# Side-chain changes in a minibinder against bacterial RNA polymerase

The target was a sequence from bacterial RNA polymerase, possibly a single domain of it. The site was mostly helical, with hydrophobic patches bordered by charged side chains and a few loops.

Target sequence: MSNDFYTTSIVPHAGLIIKICRAYTDSQEDFEDFYQEACLQIWKSRDAFKEKSKWSTWIYRITLNVCLTLNKKNKRRGTNVEILHEESEKNTAFKDENLNLLYDAIKKLSETDRAVILLHLEENPHKEIATIIGTSPNNIAVRINRIKKQLKIILDGKIN

Starting minibinder, 67 residues: VHLEITDDDVRDASELARRLFRRPFFALGGTDSPETDAAIDRTAALLRDEILEALAQTERALVRLLS

In silico complex, binder last:
């Protein structure tokens, strides 16, 4: 049995990594690139983990930083319009239409609001979300209520 | 309202696991040898299961959001 870092330390949290990467990418190619870069950065930073937080929170923060960094690079390059409409890959591993609509709605949120709502959808308590984001629980509660209202409006009449 | 994992979901998750698996596994110390064949199969299956659980969890979260 392999004792490699990917299998033992990353794969058990791959669901979290995948959910974040879906929220910041528009193509299968970018999704796979973001996932793979997140895995690399988690591995590169493994000795910097001081156990001040849960390992899953550490993974969340690194994955979010990767997605924000790469998304900003893509936006700058995308303004050159060369790849705005490119669909480099038509096949996706998931065909769940309701989830695709959810992620499309999440992508209409600001980058910081996406981070907050993703943690909320993971059932994290507001206090924990506030610690991760670096704000007060009251601020998180207000933001989540606003974001949920926005998402309900976007999704109204679309979910079966 | 039940989330049901379908045969299509399993197929799609298996395909995604294979696509996501290879580069990180080998980049982070995995090797392609006979003694690693079982580890490769195990890792791909674990990743598929995590993908399926993420799908199910997100469906439940969507239901809660709309309630």
């Amino acid at each position: 049995m392999s004792n490699d870092f990917y299998t033992t330390s990353i794969v058990p949290h791959a669901g979290l990594i995948i959910k974040i990467c879906r929220a910041y990418t528009d193509s299968q190619e970018d999704f796979e690139d973001f996932y793979q870069e997140a895995c690399l950065q988690i591995w590169k930073s493994r000795d910097a983990f001081k156990e001040k937080s849960k390992w899953s929170t550490w993974i969340y923060r690194i994955t979010l930083n990767v997605c924000l960094t790469l998304n900003k690079k893509n936006k700058r390059r995308g303004t050159n319009v060369e790849i705005l409409h490119e669909e480099s890959e038509k096949n996706t591993a998931f065909k769940d239409e309701n989830l695709n609509l959810l992620y499309d709605a999440i992508k209409k949120l600001s980058e910081t609001d996406r981070a907050v709502i993703l943690l909320h959808l993971e059932e994290n308590p507001h206090k924990e979300i506030a610690t991760i984001i670096g704000t007060s629980p009251n601020n998180i509660a207000v933001r989540i209520n606003r974001i949920k209202k926005q998402l309900k409006i976007i999704l109204d009449g679309k979910i079966n | 309202v039940h989330l049901e994992i379908t045969d299509d979901d399993v197929r799609d998750a298996s395909e995604l696991a294979r696509r996501l698996f290879r580069r990180p596994f080998f980049a982070l110390g995995g090797t392609d040898s006979p003694e690693t064949d079982a580890a490769i199969d195990r890792t791909a299956a674990l990743l598929r299961d995590e993908i399926l659980e993420a799908l199910a969890q997100t469906e439940r979260a969507l239901v809660r959001l709309l309630s």

In the starting design, binder helix 1 lay against the target's Y6, its stretch from F31 to W43, and its loop residues A93 and F94. Binder helix 2 ran from target T7 and V11, past K19 and L99, to L151 and I159. All structures and outcomes here were computed, not measured in an experiment.

## Helix 2 and the flanking helix 1 contacts

Trial 1 made Q57H, and predicted affinity turned out about unchanged. In helix 2, the binder's glutamine had donated or accepted a hydrogen bond at target K19. Histidine kept that link and laid its ring against target E122, while binder V1 reached target I159. The added contacts brought no clear benefit, and the starting design remained the running best.

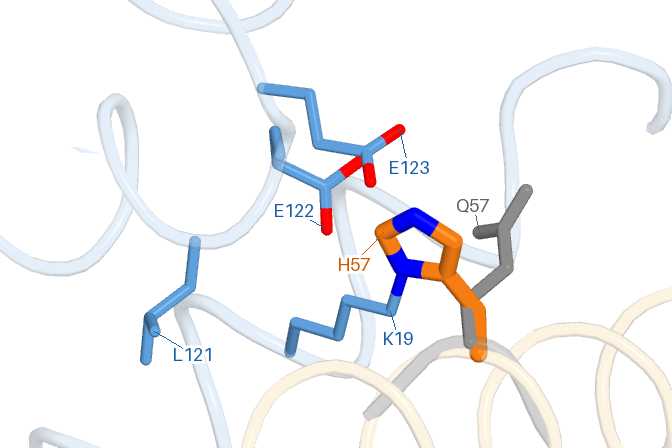
Q57H beside target K19, L121, E122 and E123, with the old side chain gray, the new one orange and target residues blue. Here and below, any dashes link polar atoms that lie close in one sampled model; the description keeps to bonds found in a majority of the models.

In trial 2, L16M+G29N+E50W was a large predicted loss for binding. M16 in binder helix 1 touched target F31, A93 and F94, as leucine had, and W50 in helix 2 kept the glutamate's partners, target V11 and P12. In the binder's loop, N29 met target D4, where glycine had no steady partner. These contacts did not explain the loss, and no single change could be blamed. All three were dropped.

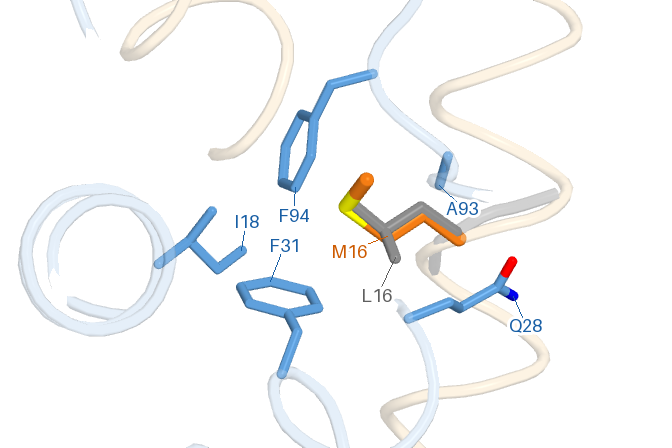
L16M with target I18, Q28, F31, A93 and F94.

Trial 3 assessed E59R, whose modelled binding was stronger than that of the running best. The glutamate in binder helix 2 had placed a negative charge close to target D96. Arginine formed a salt bridge with that aspartate and still rested on target L99, so the gain probably came from turning repulsion into attraction. Among other shifts, binder T58 reached target Y103, and target F94 traded its contact with binder L16 for one with A54. E59R was carried forward.

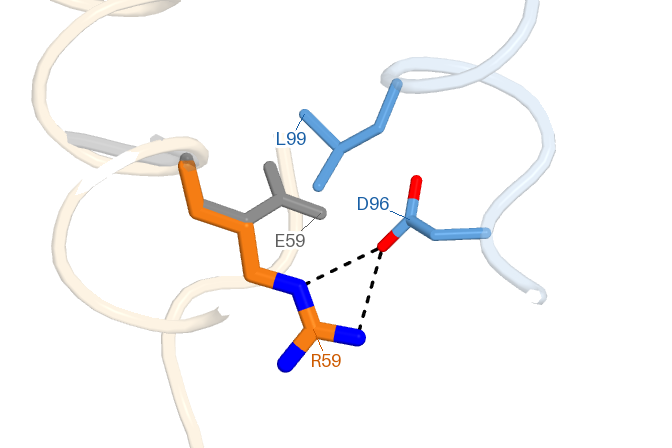
E59R beside target D96 and L99.

## The charged side of helix 1

Given D12E, the trial 4 variant was expected to roughly equal the running best. The binder's aspartate had formed a salt bridge with target K95. The longer glutamate hydrogen-bonded to that lysine's backbone instead and touched target F94, while binder L16 lost target A93. This looked like an even exchange, and D12 stayed.

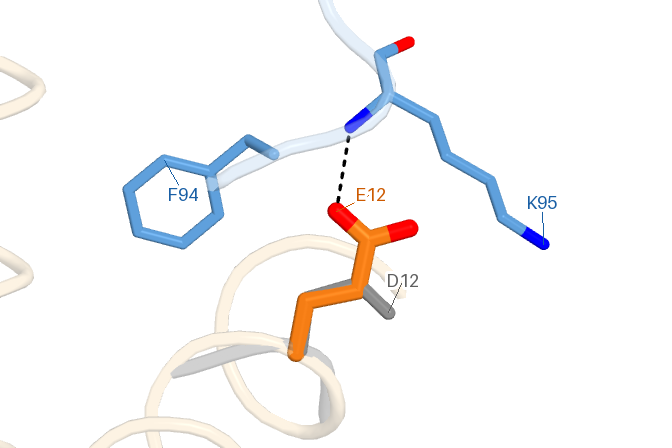
D12E next to target F94 and K95.

Computed affinity following R19K, in trial 5, came out much the same. The binder's arginine had touched target Q28 and bridged to both E32 and E89. Lysine kept the E89 salt bridge and merely leaned on E32. A positive charge near these acidic residues may have been sufficient, but with nothing gained, arginine was retained.

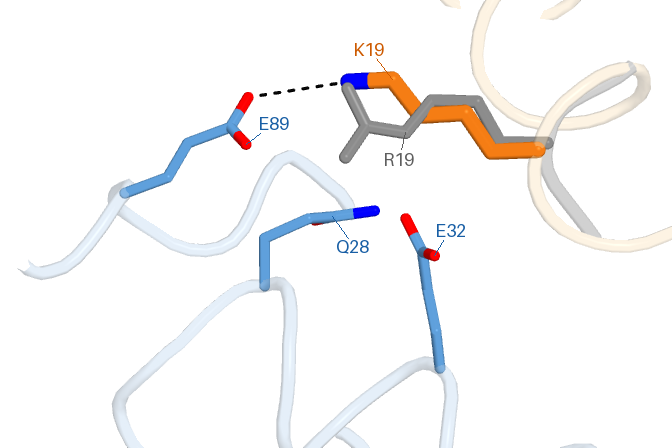
The binder's R19K with target Q28, E32 and E89.

## The C-terminal half of helix 2

Trial 6 applied Q57H to the design carrying E59R, and it was predicted to be binding-neutral. Histidine preserved the hydrogen bond to target K19, added one to E123 and contacted E122, while binder A54 lost touch with target K19. As in trial 1, more contacts did not mean a better design, and the change was set aside.

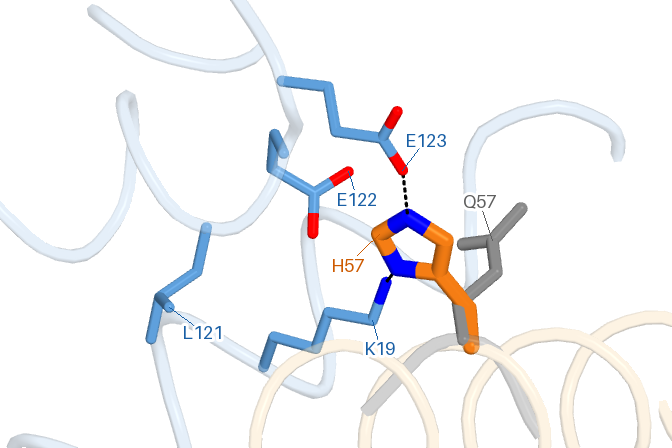
Q57H among target K19, L121, E122 and E123.

Trial 7 examined T58Q, and its modelled binding was on par with the running best. The binder's threonine had sat against target L99 and Y103. Glutamine kept L99, reached target K19 and hydrogen-bonded to Y103, but binder R64 lost a hydrogen bond to the backbone of target L121. Gains and losses may have cancelled, and T58 stayed.

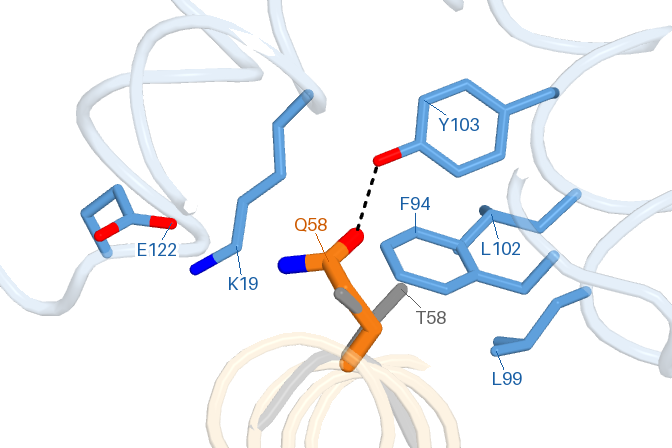
T58Q with nearby target residues, including K19, L99 and Y103.

With L66M, the trial 8 variant was expected to bind about as well as the running best. At the end of binder helix 2, leucine had touched target I159, whereas methionine touched L155. One hydrophobic contact replaced another, and the change was not kept.

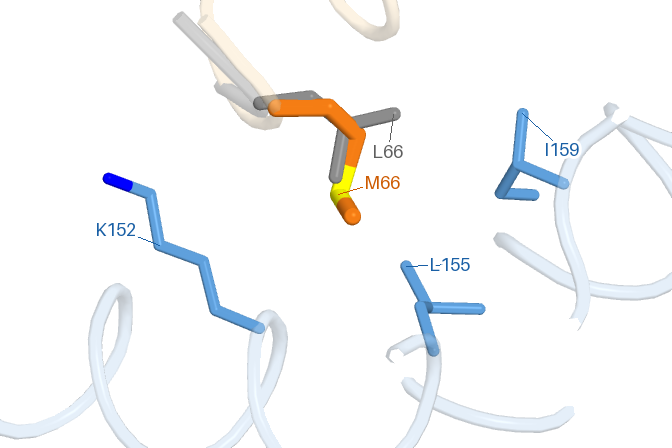
L66M near target K152, L155 and I159.

## The helix ends and hydrophobic patches

Predicted affinity following P24V+Q57H+S67Q, in trial 9, turned out higher. In binder helix 1, valine kept the proline's contacts with target Y6, Y35 and C39, and gave up Q36, which binder A27 now touched. Binder R23 gained a salt bridge with target E32. H57 again added target E122 and E123 to its K19 contact. At the binder's tail, Q67 only grazed target K152, where serine had made a backbone hydrogen bond.

Q57H alone had been neutral on this background, which pointed to the other changes or to the combination. Replacing proline restores a backbone amide hydrogen and might have helped helix 1 settle, but no variant isolated that effect. All three changes entered the running best.

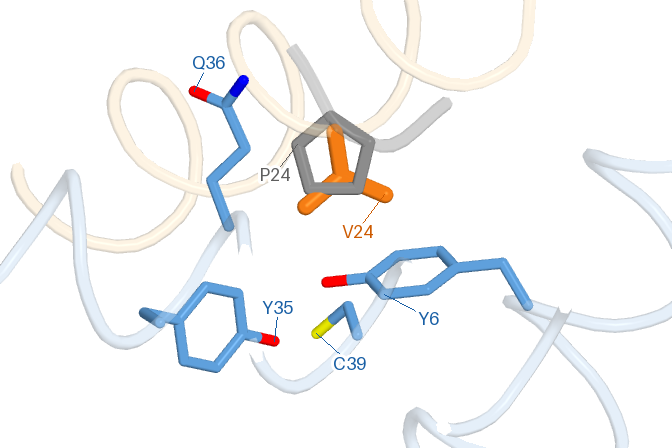
P24V against target Y6, Y35, Q36 and C39.

In trial 10, L28V+L47V+L66F was computed to be neutral for binding. In binder helix 1, the shorter V28 left target S2 and W43 for M1. In helix 2, V47 added target Y6 to V11, and F66 spread from target I159 onto K152 and L155. Binder T43 lost its hydrogen bond to target T7. Opposing effects could have been hidden in the combination, and none of it was kept.

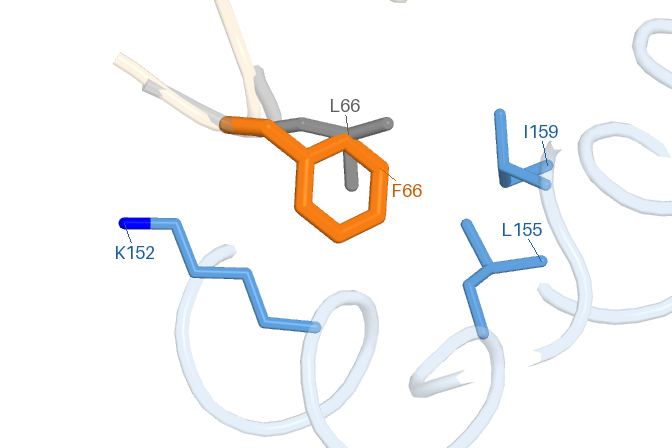
L66F beside target K152, L155 and I159.

Trial 11 tested E50Y, whose predicted binding was level with the running best. Tyrosine in binder helix 2 covered target V11 and P12, just as glutamate had. An aromatic ring was therefore tolerated without apparent benefit, although this did not settle the role of the larger tryptophan in trial 2. E50 stayed.

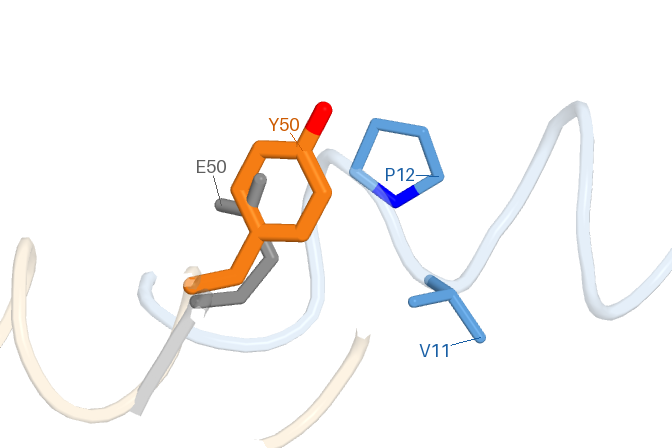
E50Y with target V11 and P12.

Given L20W, the trial 12 variant was expected to roughly match the running best. Tryptophan in binder helix 1 retained the leucine's contacts with target I18, F31, E32 and Y35, and added a hydrogen bond to E32. However, binder V24 lost target Y35 and binder I51 lost target I18. The large ring seemed to fit at its neighbours' expense, and leucine was retained.

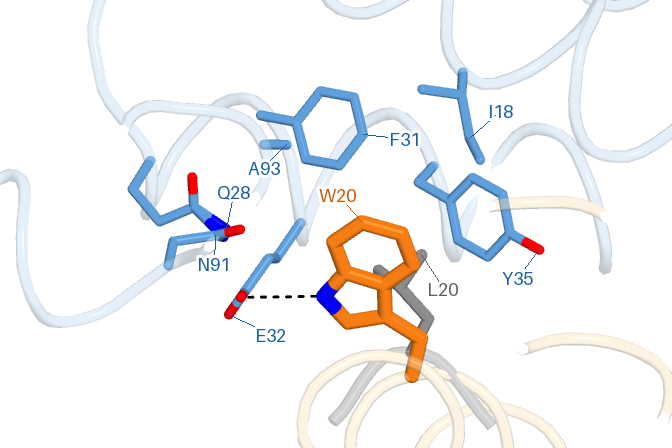
L20W among target residues including I18, F31, E32 and Y35.

## Salt bridges on both helices

Modelled affinity after R64K, in trial 13, was essentially unchanged. The arginine near the end of binder helix 2 had formed a salt bridge with target E123, while lysine found no lasting partner. That bridge apparently contributed little, as is common for ion pairs exposed to water. The running best kept R64.

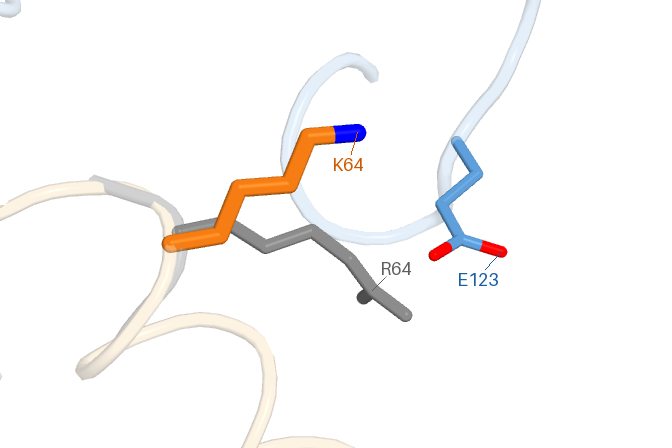
R64K beside target E123.

In trial 14, V1L+R23Y+I51F was neither a gain nor a loss for predicted binding. At the binder's N-terminus, L1 added contacts with target N98 and I159. In helix 2, F51 extended from target I18 to A14 and Y35. In helix 1, Y23 rested on target Q36 but gave up the arginine's hydrogen bond to it and its salt bridges with E32 and D33. New hydrophobic contact may have offset the lost polar bonds, though the effects could not be separated. The set was dropped.

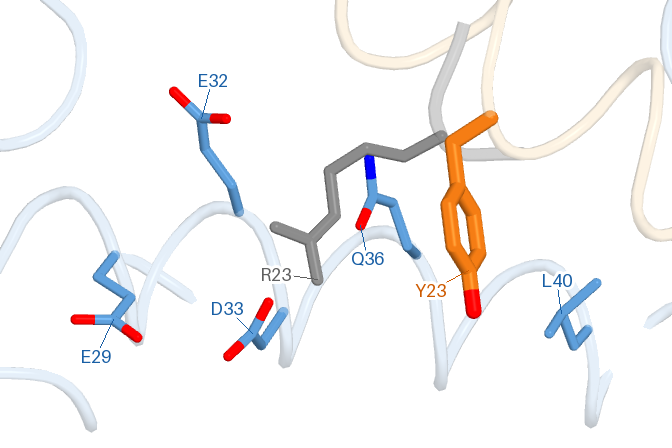
R23Y with target E29, E32, D33, Q36 and L40.

## Around the target's N-terminus

Trial 15 assessed L47A, and its computed binding was comparable to that of the running best. Alanine in binder helix 2 still touched target V11, and elsewhere binder D12 and A13 met target F94. The leucine's bulk appeared dispensable for the V11 contact, but removing it brought no advantage, so L47 stayed.

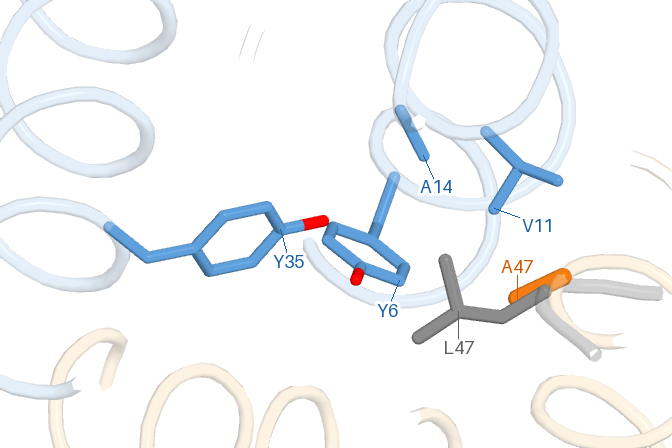
L47A near target Y6, V11, A14 and Y35.

With F21T, the trial 16 variant was expected to surpass the running best in binding. The phenylalanine in binder helix 1 had rested against target Y6, which threonine hardly reached. Binder F25 now met Y6 instead, and binder L16 gained target F31 and F94. Meanwhile binder A54 and L55 lost target F94, and binder L20 lost target I18. The smaller residue may have let helix 1 seat more favorably, since its own contact did not explain the gain. F21T was carried forward.

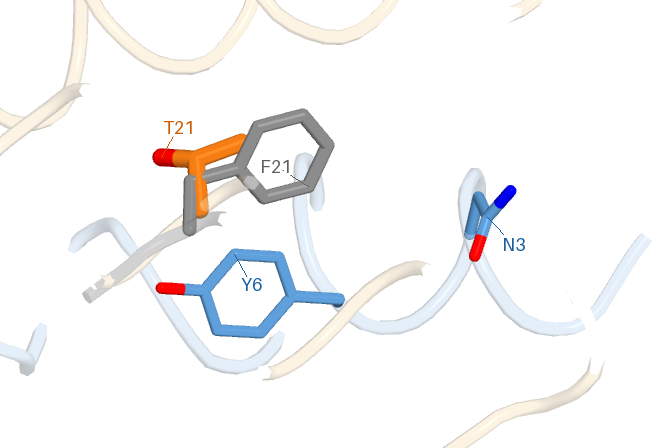
F21T beside target N3 and Y6.

## Opposite ends of helix 2

Predicted affinity following H57Q+R64E+L65I, in trial 17, turned out about the same. Binder Q57 kept the hydrogen bond to target K19 and swapped the one to E123 for one to the E122 backbone. E64 left target E123 for a salt bridge with K148 and a hydrogen bond to H120, and I65 added target K152 to K148 and L151. Binder E53 came close to the like-charged target E123. The charge reversal may have been tolerated because a positive partner lay within reach. None of the changes was kept.

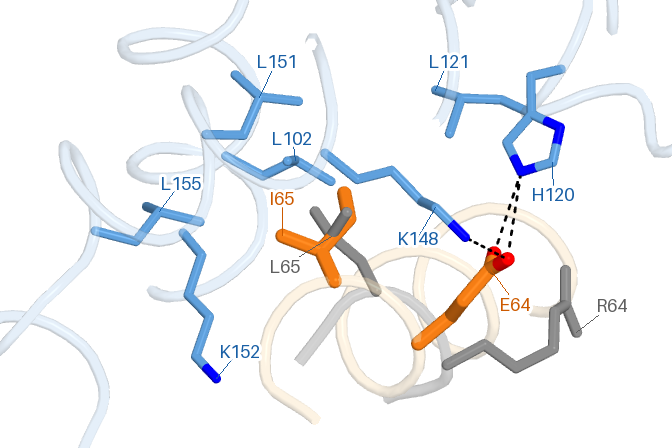
L65I and R64E with target residues including H120, K148, L151 and K152.

In trial 18, L46Y was modelled as binding-neutral. Leucine and tyrosine at this position in binder helix 2 both only skimmed target T7 and V11, suggesting that it lay too far toward the rim for the swap to matter. L46 stayed.

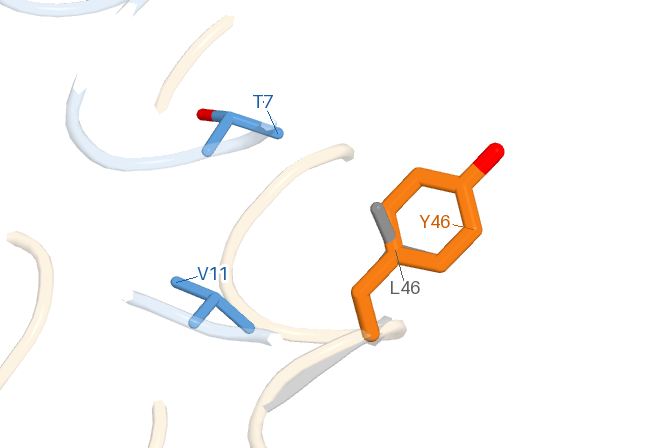
L46Y near target T7 and V11.

## The whole interface

The best design overall carried F21T+P24V+Q57H+E59R+S67Q. Its predicted binding was far better than that of the start, and its interface was modelled with confidence.

Final sequence: VHLEITDDDVRDASELARRLTRRVFFALGGTDSPETDAAIDRTAALLRDEILEALAHTRRALVRLLQ

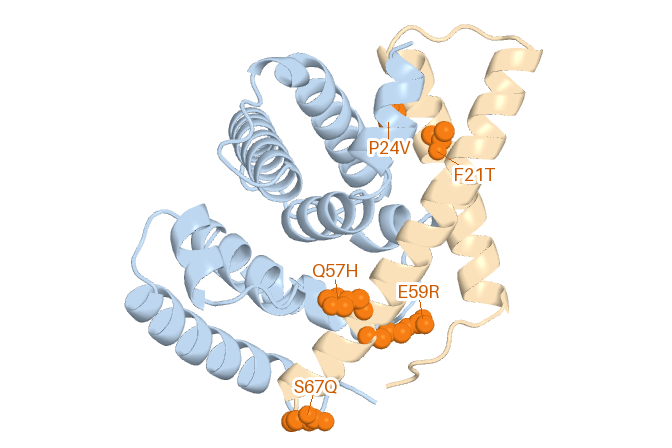
The final complex, with the target pale blue, the binder pale orange and the side chains that differ from the start as orange spheres.

The predictions favored a binder with hydrophobic contacts along both helices. In helix 1, L16 and L20 covered the target's F31, Y35 and F94, V24 and F25 met target Y6, and L28 met target W43. In helix 2, I51 touched target I18, while L62, L65 and L66 covered target L102, L151, L155 and I159. Around these, binder D12 paired with target K95, and binder R19 and R23 faced the acidic patch at target E32 and D33.

The clearest preferences, each isolated by a single change, were arginine at binder position 59, opposite target D96, and the small threonine at position 21. Valine at 24, histidine at 57 and glutamine at 67 were supported only as a group. Position 19 accepted lysine, and position 64 seemed to have little need of its salt bridge.

The predictions argued against a negative charge facing target D96, phenylalanine at binder position 21, and the combination L16M+G29N+E50W. Larger aromatic side chains at binder positions 20, 46 and 50 earned nothing, and neither did extra hydrogen bonds at 57 or 58 alone. Predicted binding to this target responded more to matched charge and, apparently, to how helix 1 was seated than to added contacts.